# Side-chain swaps in a minibinder against a DUF4286 protein

The binder covered a stretch of β-strands on the target, together with neighbouring helices and loops. This surface mixed aromatic and aliphatic side chains with polar and charged ones. The target was a DUF4286 domain-containing protein from Bacteroidota, and the binder was a helical miniprotein of 89 residues.

Target sequence: MILYNITFTVFNEIEEDFVQWMKETHIPDIFATGLFTEHRFFRLLNSPDDHATNYSLQFYAENTGKLIEYESRFAHALRYETQARYGQKALAFRTLMEAVK

Starting binder sequence: DTEAEKKEKRGLLKVMLTFLEEAFNYQVVKEKLSKKERKKARSLIKTAQKLLKNPKASIKTIDNAVEKIKDYLKKIKDMPLYFFPIFKN

Predicted structure:
Amino acid sequence: MILYNITFTVFNEIEEDFVQWMKETHIPDIFATGLFTEHRFFRLLNSPDDHATNYSLQFYAENTGKLIEYESRFAHALRYETQARYGQKALAFRTLMEAVK
Amino acid sequence: DTEAEKKEKRGLLKVMLTFLEEAFNYQVVKEKLSKKERKKARSLIKTAQKLLKNPKASIKTIDNAVEKIKDYLKKIKDMPLYFFPIFKN
């Protein structure tokens, strides 16, 4: 099992719009690809920055092949949607994790 | 080296390359990196691109490139962001 985690650093001025858009549009669009089995969306409570809030968006993939398919077929367009809407006011940092057996 | 294993490793390298390219493209990230650190990122990107264009690249070479990108991305993820310009409307 692969955890695809995106840490977003979201500037205060666009935070309310970002959360609504993620929940109502962007997360559903990613999940509709059928390549992930579960998703979770968290606000980090221990953010030290007064100008931004960190969010963790997590997608669970059954294996590396599903993640590679997502990245090859869908990821570019879906990332462009976020970039076009928020530019550098929502920064995304991506981490891959494998479940420890 | 099986063809299926090599295909998967090459796919993973492409994923990691895409992650590095996105992170490195942020202006705030470039401003926090030294000249030497920015040169390292460009080198890692070029190496990955060349490996992906070479169907004869070994799994060992691909894995090494993935690990170097992973280590570099850890530095970016841990950067403090509170000193970069915040645009206000």
């Amino acid at each position: 099992m692969i955890l695809y985690n995106i840490t977003f650093t979201v500037f205060n001025e666009i935070e309310e719009d970002f959360v609504q858009w993620m929940k109502e549009t962007h997360i559903p669009d990613i999940f509709a690809t059928g390549l992930f089995t579960e998703h979770r969306f968290f606000r980090l409570l221990n953010s030290p920055d007064d100008h931004a809030t960190n969010y963790s968006l997590q997608f669970y993939a059954e294996n590396t092949g599903k993640l590679i398919e997502y990245e090859s077929r869908f990821a570019h367009a879906l990332r462009y949607e976020t970039q076009a809407r928020y530019g550098q006011k929502a920064l995304a940092f991506r981490t891959l994790m494998e479940a420890v057996k | 080296d099986t063809e299926a294993e090599k295909k998967e490793k090459r796919g993973l390298l492409k994923v990691m390359l895409t992650f590095l390219e996105e992170a490195f493209n942020y202006q705030v990230v470039k401003e926090k990196l030294s000249k030497k650190e920015r040169k390292k990122a460009r080198s890692l990107i070029k190496t990955a691109q060349k490996l992906l264009k070479n169907p004869k690249a070994s799994i060992k070479t691909i894995d090494n490139a993935v690990e170097k990108i992973k280590d570099y991305l850890k530095k970016i993820k841990d950067m403090p962001l509170y000193f970069f310009p915040i645009f206000k409307n």

All structures and outcomes here were computed from a structural model, so they are plausible predictions that no experiment has checked.

At the start, binder helix 1 laid E8 against target T64, V15 against target I68 and E71, and F19 against target Y4, R79, R94 and L96. Binder E22 formed salt bridges with those arginines. The following loop, helices 2 and 4, and the C-terminal loop supplied further contacts.

Each design was made from the parent sequence, meaning the best one up to that point. Every swap was in the binder.

## 1. N25S

Predicted affinity rose with N25S, at the end of helix 1. Asparagine and serine both only grazed target Q88, so local contacts did not explain the gain. Elsewhere, binder A23 and Y26 settled against target F93 and binder F83 reached target F11, while binder F84 and I86 lost contacts. The smaller residue may have let its neighbours sit closer. S25 entered the parent sequence.

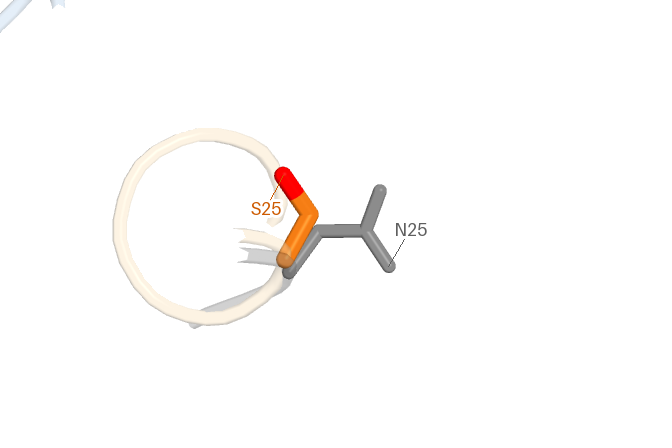
N25S, with the old side chain in gray and the new in orange; target residues, blue in close-ups, are too distant to appear here. Throughout, dashed lines are the polar contacts of just the one model drawn; the text follows the consensus of the predictions, so the two can differ.

## 2. F19L

The helix 1 swap F19L was predicted to diminish binding sharply. Phenylalanine had rested among target Y4, R79, R94 and L96, whereas the leucine design could not be placed reliably on the target. Leucine is hydrophobic too, but it lacks the broad, flat ring that probably suited this patch of tyrosine, arginine and leucine side chains. F19 stayed.

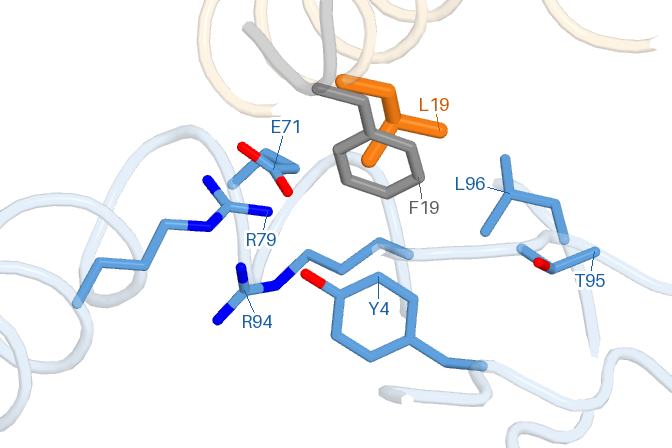
F19L with target Y4, E71, R79, R94, T95 and L96.

## 3. Q27M

Q27M, at the start of helix 2, had a strongly negative predicted effect and was dropped. Glutamine had made a backbone hydrogen bond with target Q88, and with methionine the binder's position became uncertain. A backbone bond does not readily explain such sensitivity to the side chain, though the site may have preferred a polar residue.

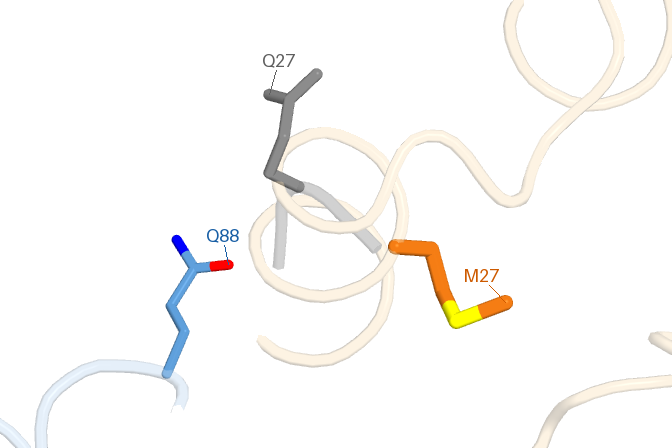
Q27M laid onto the earlier design's pose, beside target Q88.

## 4. Q27D and Y82L

Together, Q27D in helix 2 and Y82L in the C-terminal loop were predicted to boost binding. Aspartate kept the backbone hydrogen bond with target Q88 and also nestled against that residue. Tyrosine had only skimmed target D49, whereas leucine found a hydrophobic partner in target F93. Binder F83 left target F11.

Aspartate often stabilises the first turn of a helix, and leucine suits an aromatic surface, so either swap could have helped. Both were carried forward.

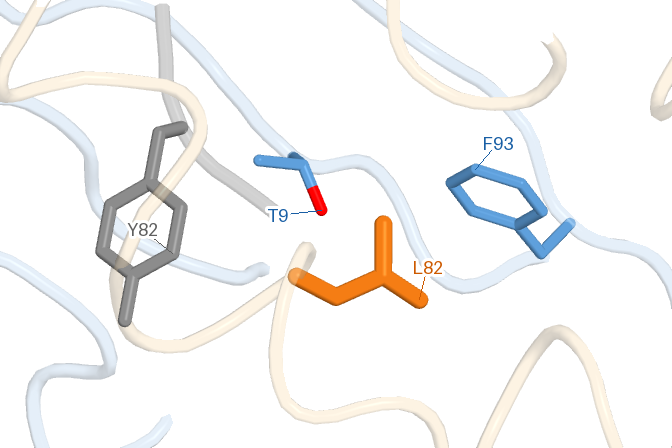
Y82L with target T9 and F93, the old binder laid onto the new pose.

## 5. T18Y

Predicted affinity fell steeply with T18Y in helix 1. Threonine had hydrogen-bonded to target E71. Tyrosine instead bonded to and leaned on target R79, which lost its contact with binder F19 and its salt bridge with binder E22. The bulky ring seemed to gain its partner at its neighbours' expense, while giving up the short polar link that threonine made. T18 was retained.

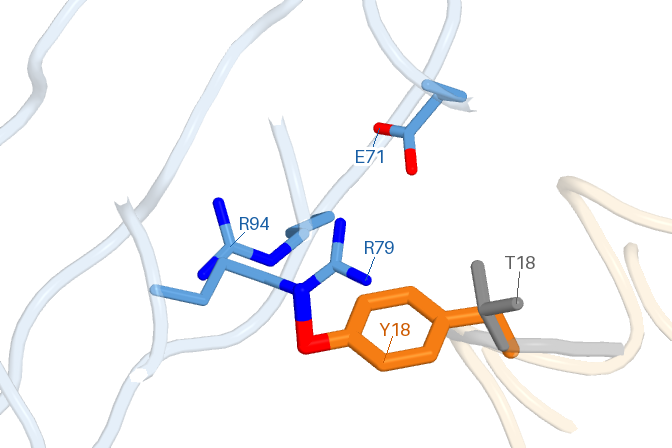
T18Y with target E71, R79 and R94.

## 6. G11A and Y26F

The predicted effect of G11A in helix 1 with Y26F in the following loop was negative, and neither was kept. Alanine firmed up glycine's marginal contact with target I68, but binder V15 lost its hold there. Tyrosine had lain against target Q88, L91 and F93 and hydrogen-bonded to the backbone of target A92. Phenylalanine touched target L91 and A92 without that bond.

Binder F19 and E22 also disengaged from target R79, though some new contacts formed elsewhere. The missing hydroxyl was a plausible cause, but the two swaps were not tested apart.

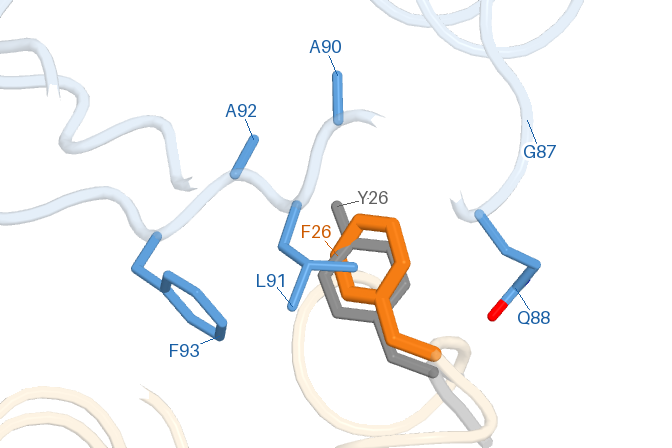
Y26F with target Q88, L91, A92, F93 and their neighbours.

## 7. L82I and F87Y

Two C-terminal loop swaps, L82I and F87Y, left predicted affinity about level. Isoleucine gave up leucine's contact with target F93 and merely brushed target D49. Tyrosine did not maintain phenylalanine's contact with target F11. These losses cost little, which suggested an adaptable loop. The parent sequence was unchanged.

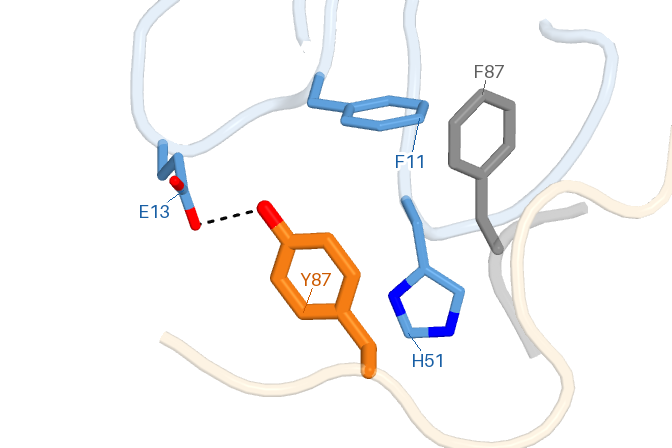
F87Y with target F11, E13 and H51, the old binder laid onto the new pose.

## 8. F19W

For F19W in helix 1, the predicted effect was roughly neutral. Tryptophan kept phenylalanine's contacts with target Y4, R94 and L96, added target L67, E71 and T95, and hydrogen-bonded to that glutamate. However, binder positions 19 and 22 both lost target R79, and binder E8 left target T64. The site apparently accepted a larger aromatic ring, with gains and losses balancing. The parent sequence kept F19.

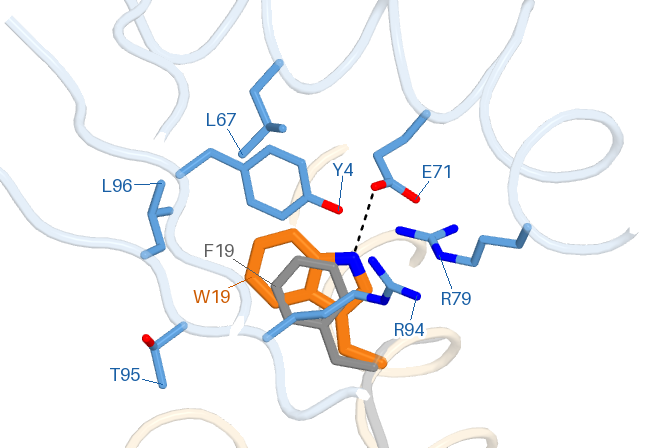
F19W with target Y4, L67, E71, R79, R94, T95 and L96.

## 9. V29D

With V29D in helix 2, predicted affinity fell far below that of the parent sequence. Valine had sat against target F93, but aspartate found no lasting partner and the binder moved. Binder Y26 and I76 lost target F93 as binder L73 and K77 took it up, and binder F19 lost target R79. A carboxylate was probably a poor substitute for a compact hydrophobic group beside an aromatic ring. The swap was discarded.

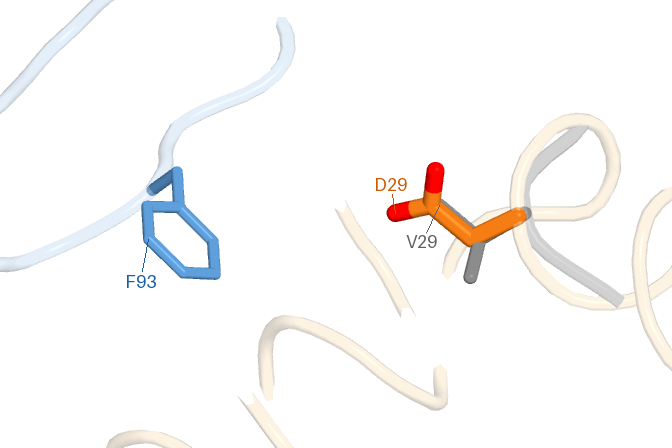
V29D beside target F93.

## 10. V29L and F83Y

Combining V29L in helix 2 with F83Y in the C-terminal loop was predicted to diminish binding. Valine had touched target F93 and phenylalanine target P48, and neither replacement held a consistent contact. The binder repositioned, bringing its K77 onto target F93. Since leucine lost the contact just as aspartate had, valine's shape may have mattered as well as its hydrophobicity, although F83Y could also have caused the decline. Neither swap was kept.

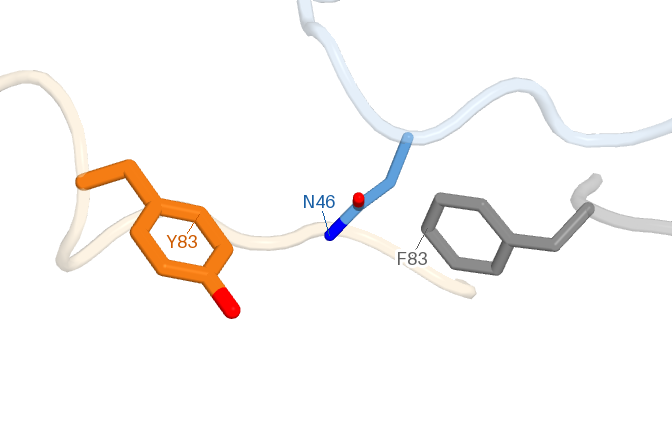
F83Y near target N46, the old binder laid onto the new pose.

## 11. T18R and F19I

The helix 1 pair T18R and F19I had a large negative predicted effect. Arginine replaced threonine's hydrogen bond to target E71 with a salt bridge. Isoleucine retained target R94 and L96 but no longer reached target Y4 or R79. As the binder moved, its E8 left target T64 and its I76 left target F93.

The result fitted the earlier signs that position 18 disfavored bulk and position 19 preferred a ring, without distinguishing between them. The parent sequence stood.

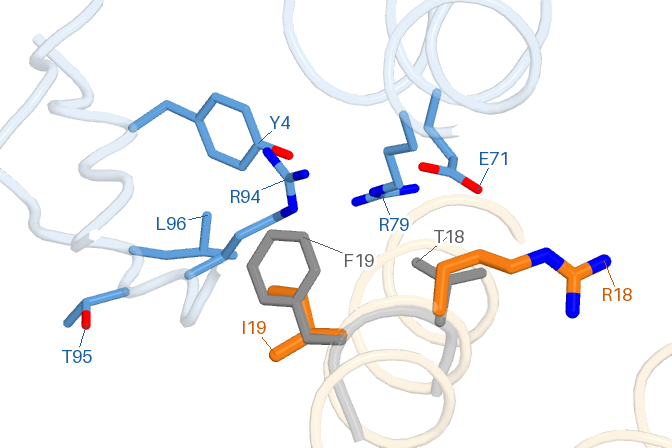
T18R and F19I with target Y4, E71, R79, R94, T95 and L96.

## 12. F19D and A23V

Predicted affinity fell when helix 1 carried F19D and A23V. Of phenylalanine's partners, aspartate kept only target R94, while valine touched target F93 as alanine had. Binder T18 drew closer to target E71 and R79, but binder V15 lost target I68, and binder V29 and I76 lost target F93.

Removing the ring again seemed costly. The fall was milder than with F19L, perhaps because an acid suited the nearby arginines or because A23V compensated. Both swaps were set aside.

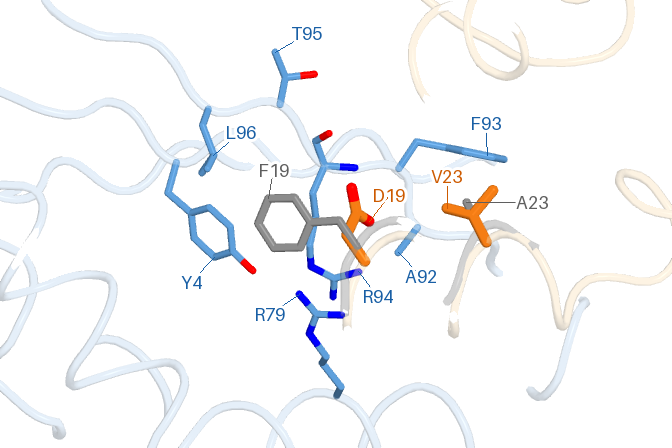
F19D and A23V with target Y4, R79 and the stretch from A92 to L96.

## 13. M16Y

M16Y in helix 1 was predicted to boost binding. Methionine had hardly reached target L96, whereas tyrosine lay against it, probably offering a broader and more rigid surface. The binder settled differently, with its L73 and K77 on target F93 and its T18 closer against target E71.

Binder A23 left target F93, and binder F19 and E22 lost target R79, so those contacts appeared dispensable in this arrangement. Y16 joined the parent sequence.

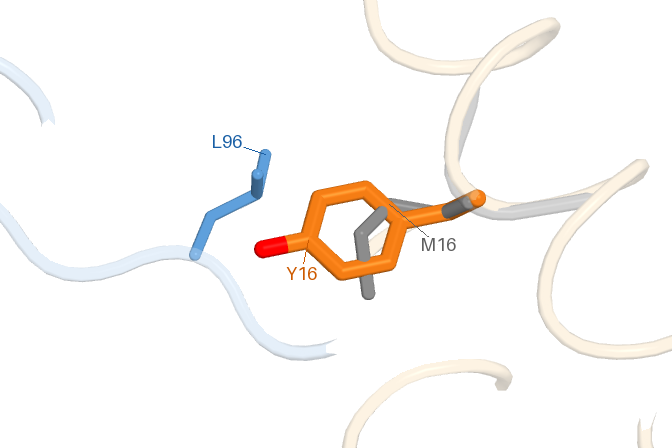
M16Y beside target L96.

## 14. I76R and L82Y

The predicted effect was negative for I76R in helix 4 with L82Y in the C-terminal loop. Isoleucine had rested on target F93. Arginine made no stable contact, and binder L73 and K77 also left that ring as the binder moved. Leucine, which by now made a backbone hydrogen bond with target T9, gave way to a tyrosine that only grazed target T95. Binder T18 lost a hydrogen bond to target R79.

New contacts from helix 1 did not compensate. A charge at position 76 may have disrupted the hydrophobic face of helix 4, though its role was not isolated. Neither swap was retained.

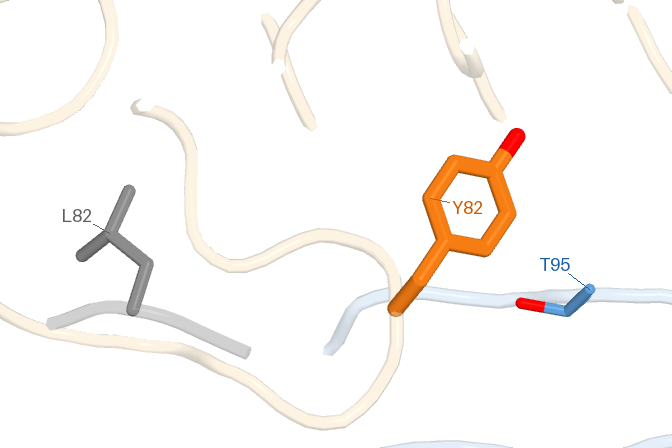
L82Y near target T95, the old binder laid onto the new pose.

## 15. L81G and I86P

L81G and I86P, both in the C-terminal loop, had a positive predicted effect. Glycine kept only a trace of leucine's contact with target P48, position 86 had no persistent partner before or after, and binder F83 lost target T7. The contacts therefore did not explain the gain. Glycine permits unusual backbone angles and proline restricts them, so the pair may have favored a more suitable loop shape. Both entered the parent sequence.

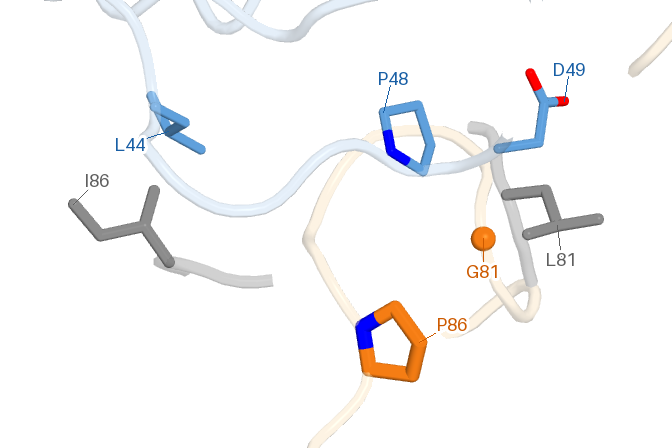
L81G and I86P with target L44, P48 and D49.

## 16. K77Y and L82H

With K77Y in helix 4 and L82H in the C-terminal loop, predicted affinity fell. Tyrosine kept lysine's contact with target F93 and reached target R94, hydrogen-bonding to its backbone. Histidine touched target P48 in place of leucine's backbone bond with target T9.

Binder A23, Y26 and V29 returned to target F93, but binder L73 left it, binder F83 left target A92, and binder P85 left target N46. Disturbing the loop may have outweighed the new contacts, although either swap could have been responsible. Both were dropped.

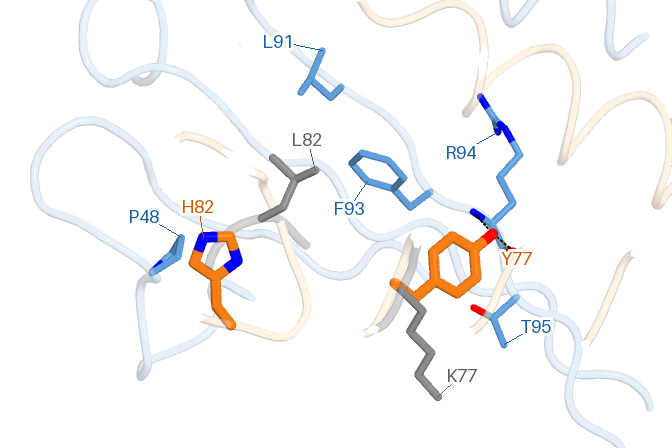
K77Y and L82H with target P48, L91, F93, R94 and T95.

## The resulting binder

Design 15 was the best overall, carrying M16Y, N25S, Q27D, L81G, Y82L and I86P. Its predicted affinity was far above that of the start, and its interface was modelled with confidence.

Final binder sequence: DTEAEKKEKRGLLKVYLTFLEEAFSYDVVKEKLSKKERKKARSLIKTAQKLLKNPKASIKTIDNAVEKIKDYLKKIKDMPGLFFPPFKN

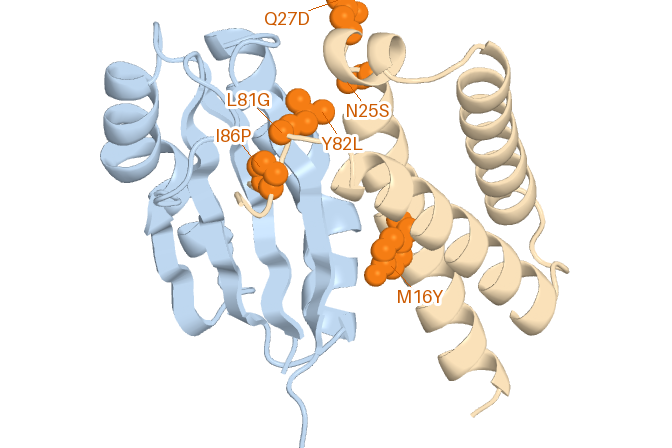
The whole final complex, with the target in pale blue, the binder in pale orange and the side chains that differ from the start as orange spheres.

## What this target wants from a binder

On binder helix 1, the predictions favored aromatic rings over the target's strands: phenylalanine or tryptophan at 19 against target Y4, R94 and L96, and tyrosine at 16 against target L96. They also favored a small polar residue at 18, where threonine bonded to target E71 and R79. Binder E8, V15 and E22 completed this face but were never varied.

Around the next turn, the favored binder had serine at 25, a tyrosine at 26 that bonded to the backbone of target A92, and a polar residue at 27 beside target Q88. Target F93 was a hydrophobic hub, finally covered by binder L73, I76, K77, F83 and F84. The binder's C-terminal loop fared best with glycine at 81, an aliphatic residue at 82 and proline at 86, although that evidence came from paired swaps.

The predictions disfavored a non-aromatic residue at binder position 19, bulk at 18, methionine at 27 and replacement of the compact valine at 29, especially by an acid. Paired swaps also cautioned against removing the hydroxyl at 26 or placing a charge at 76. A new hydrogen bond or salt bridge was not enough to raise predicted affinity in several designs where the surrounding fit was disturbed.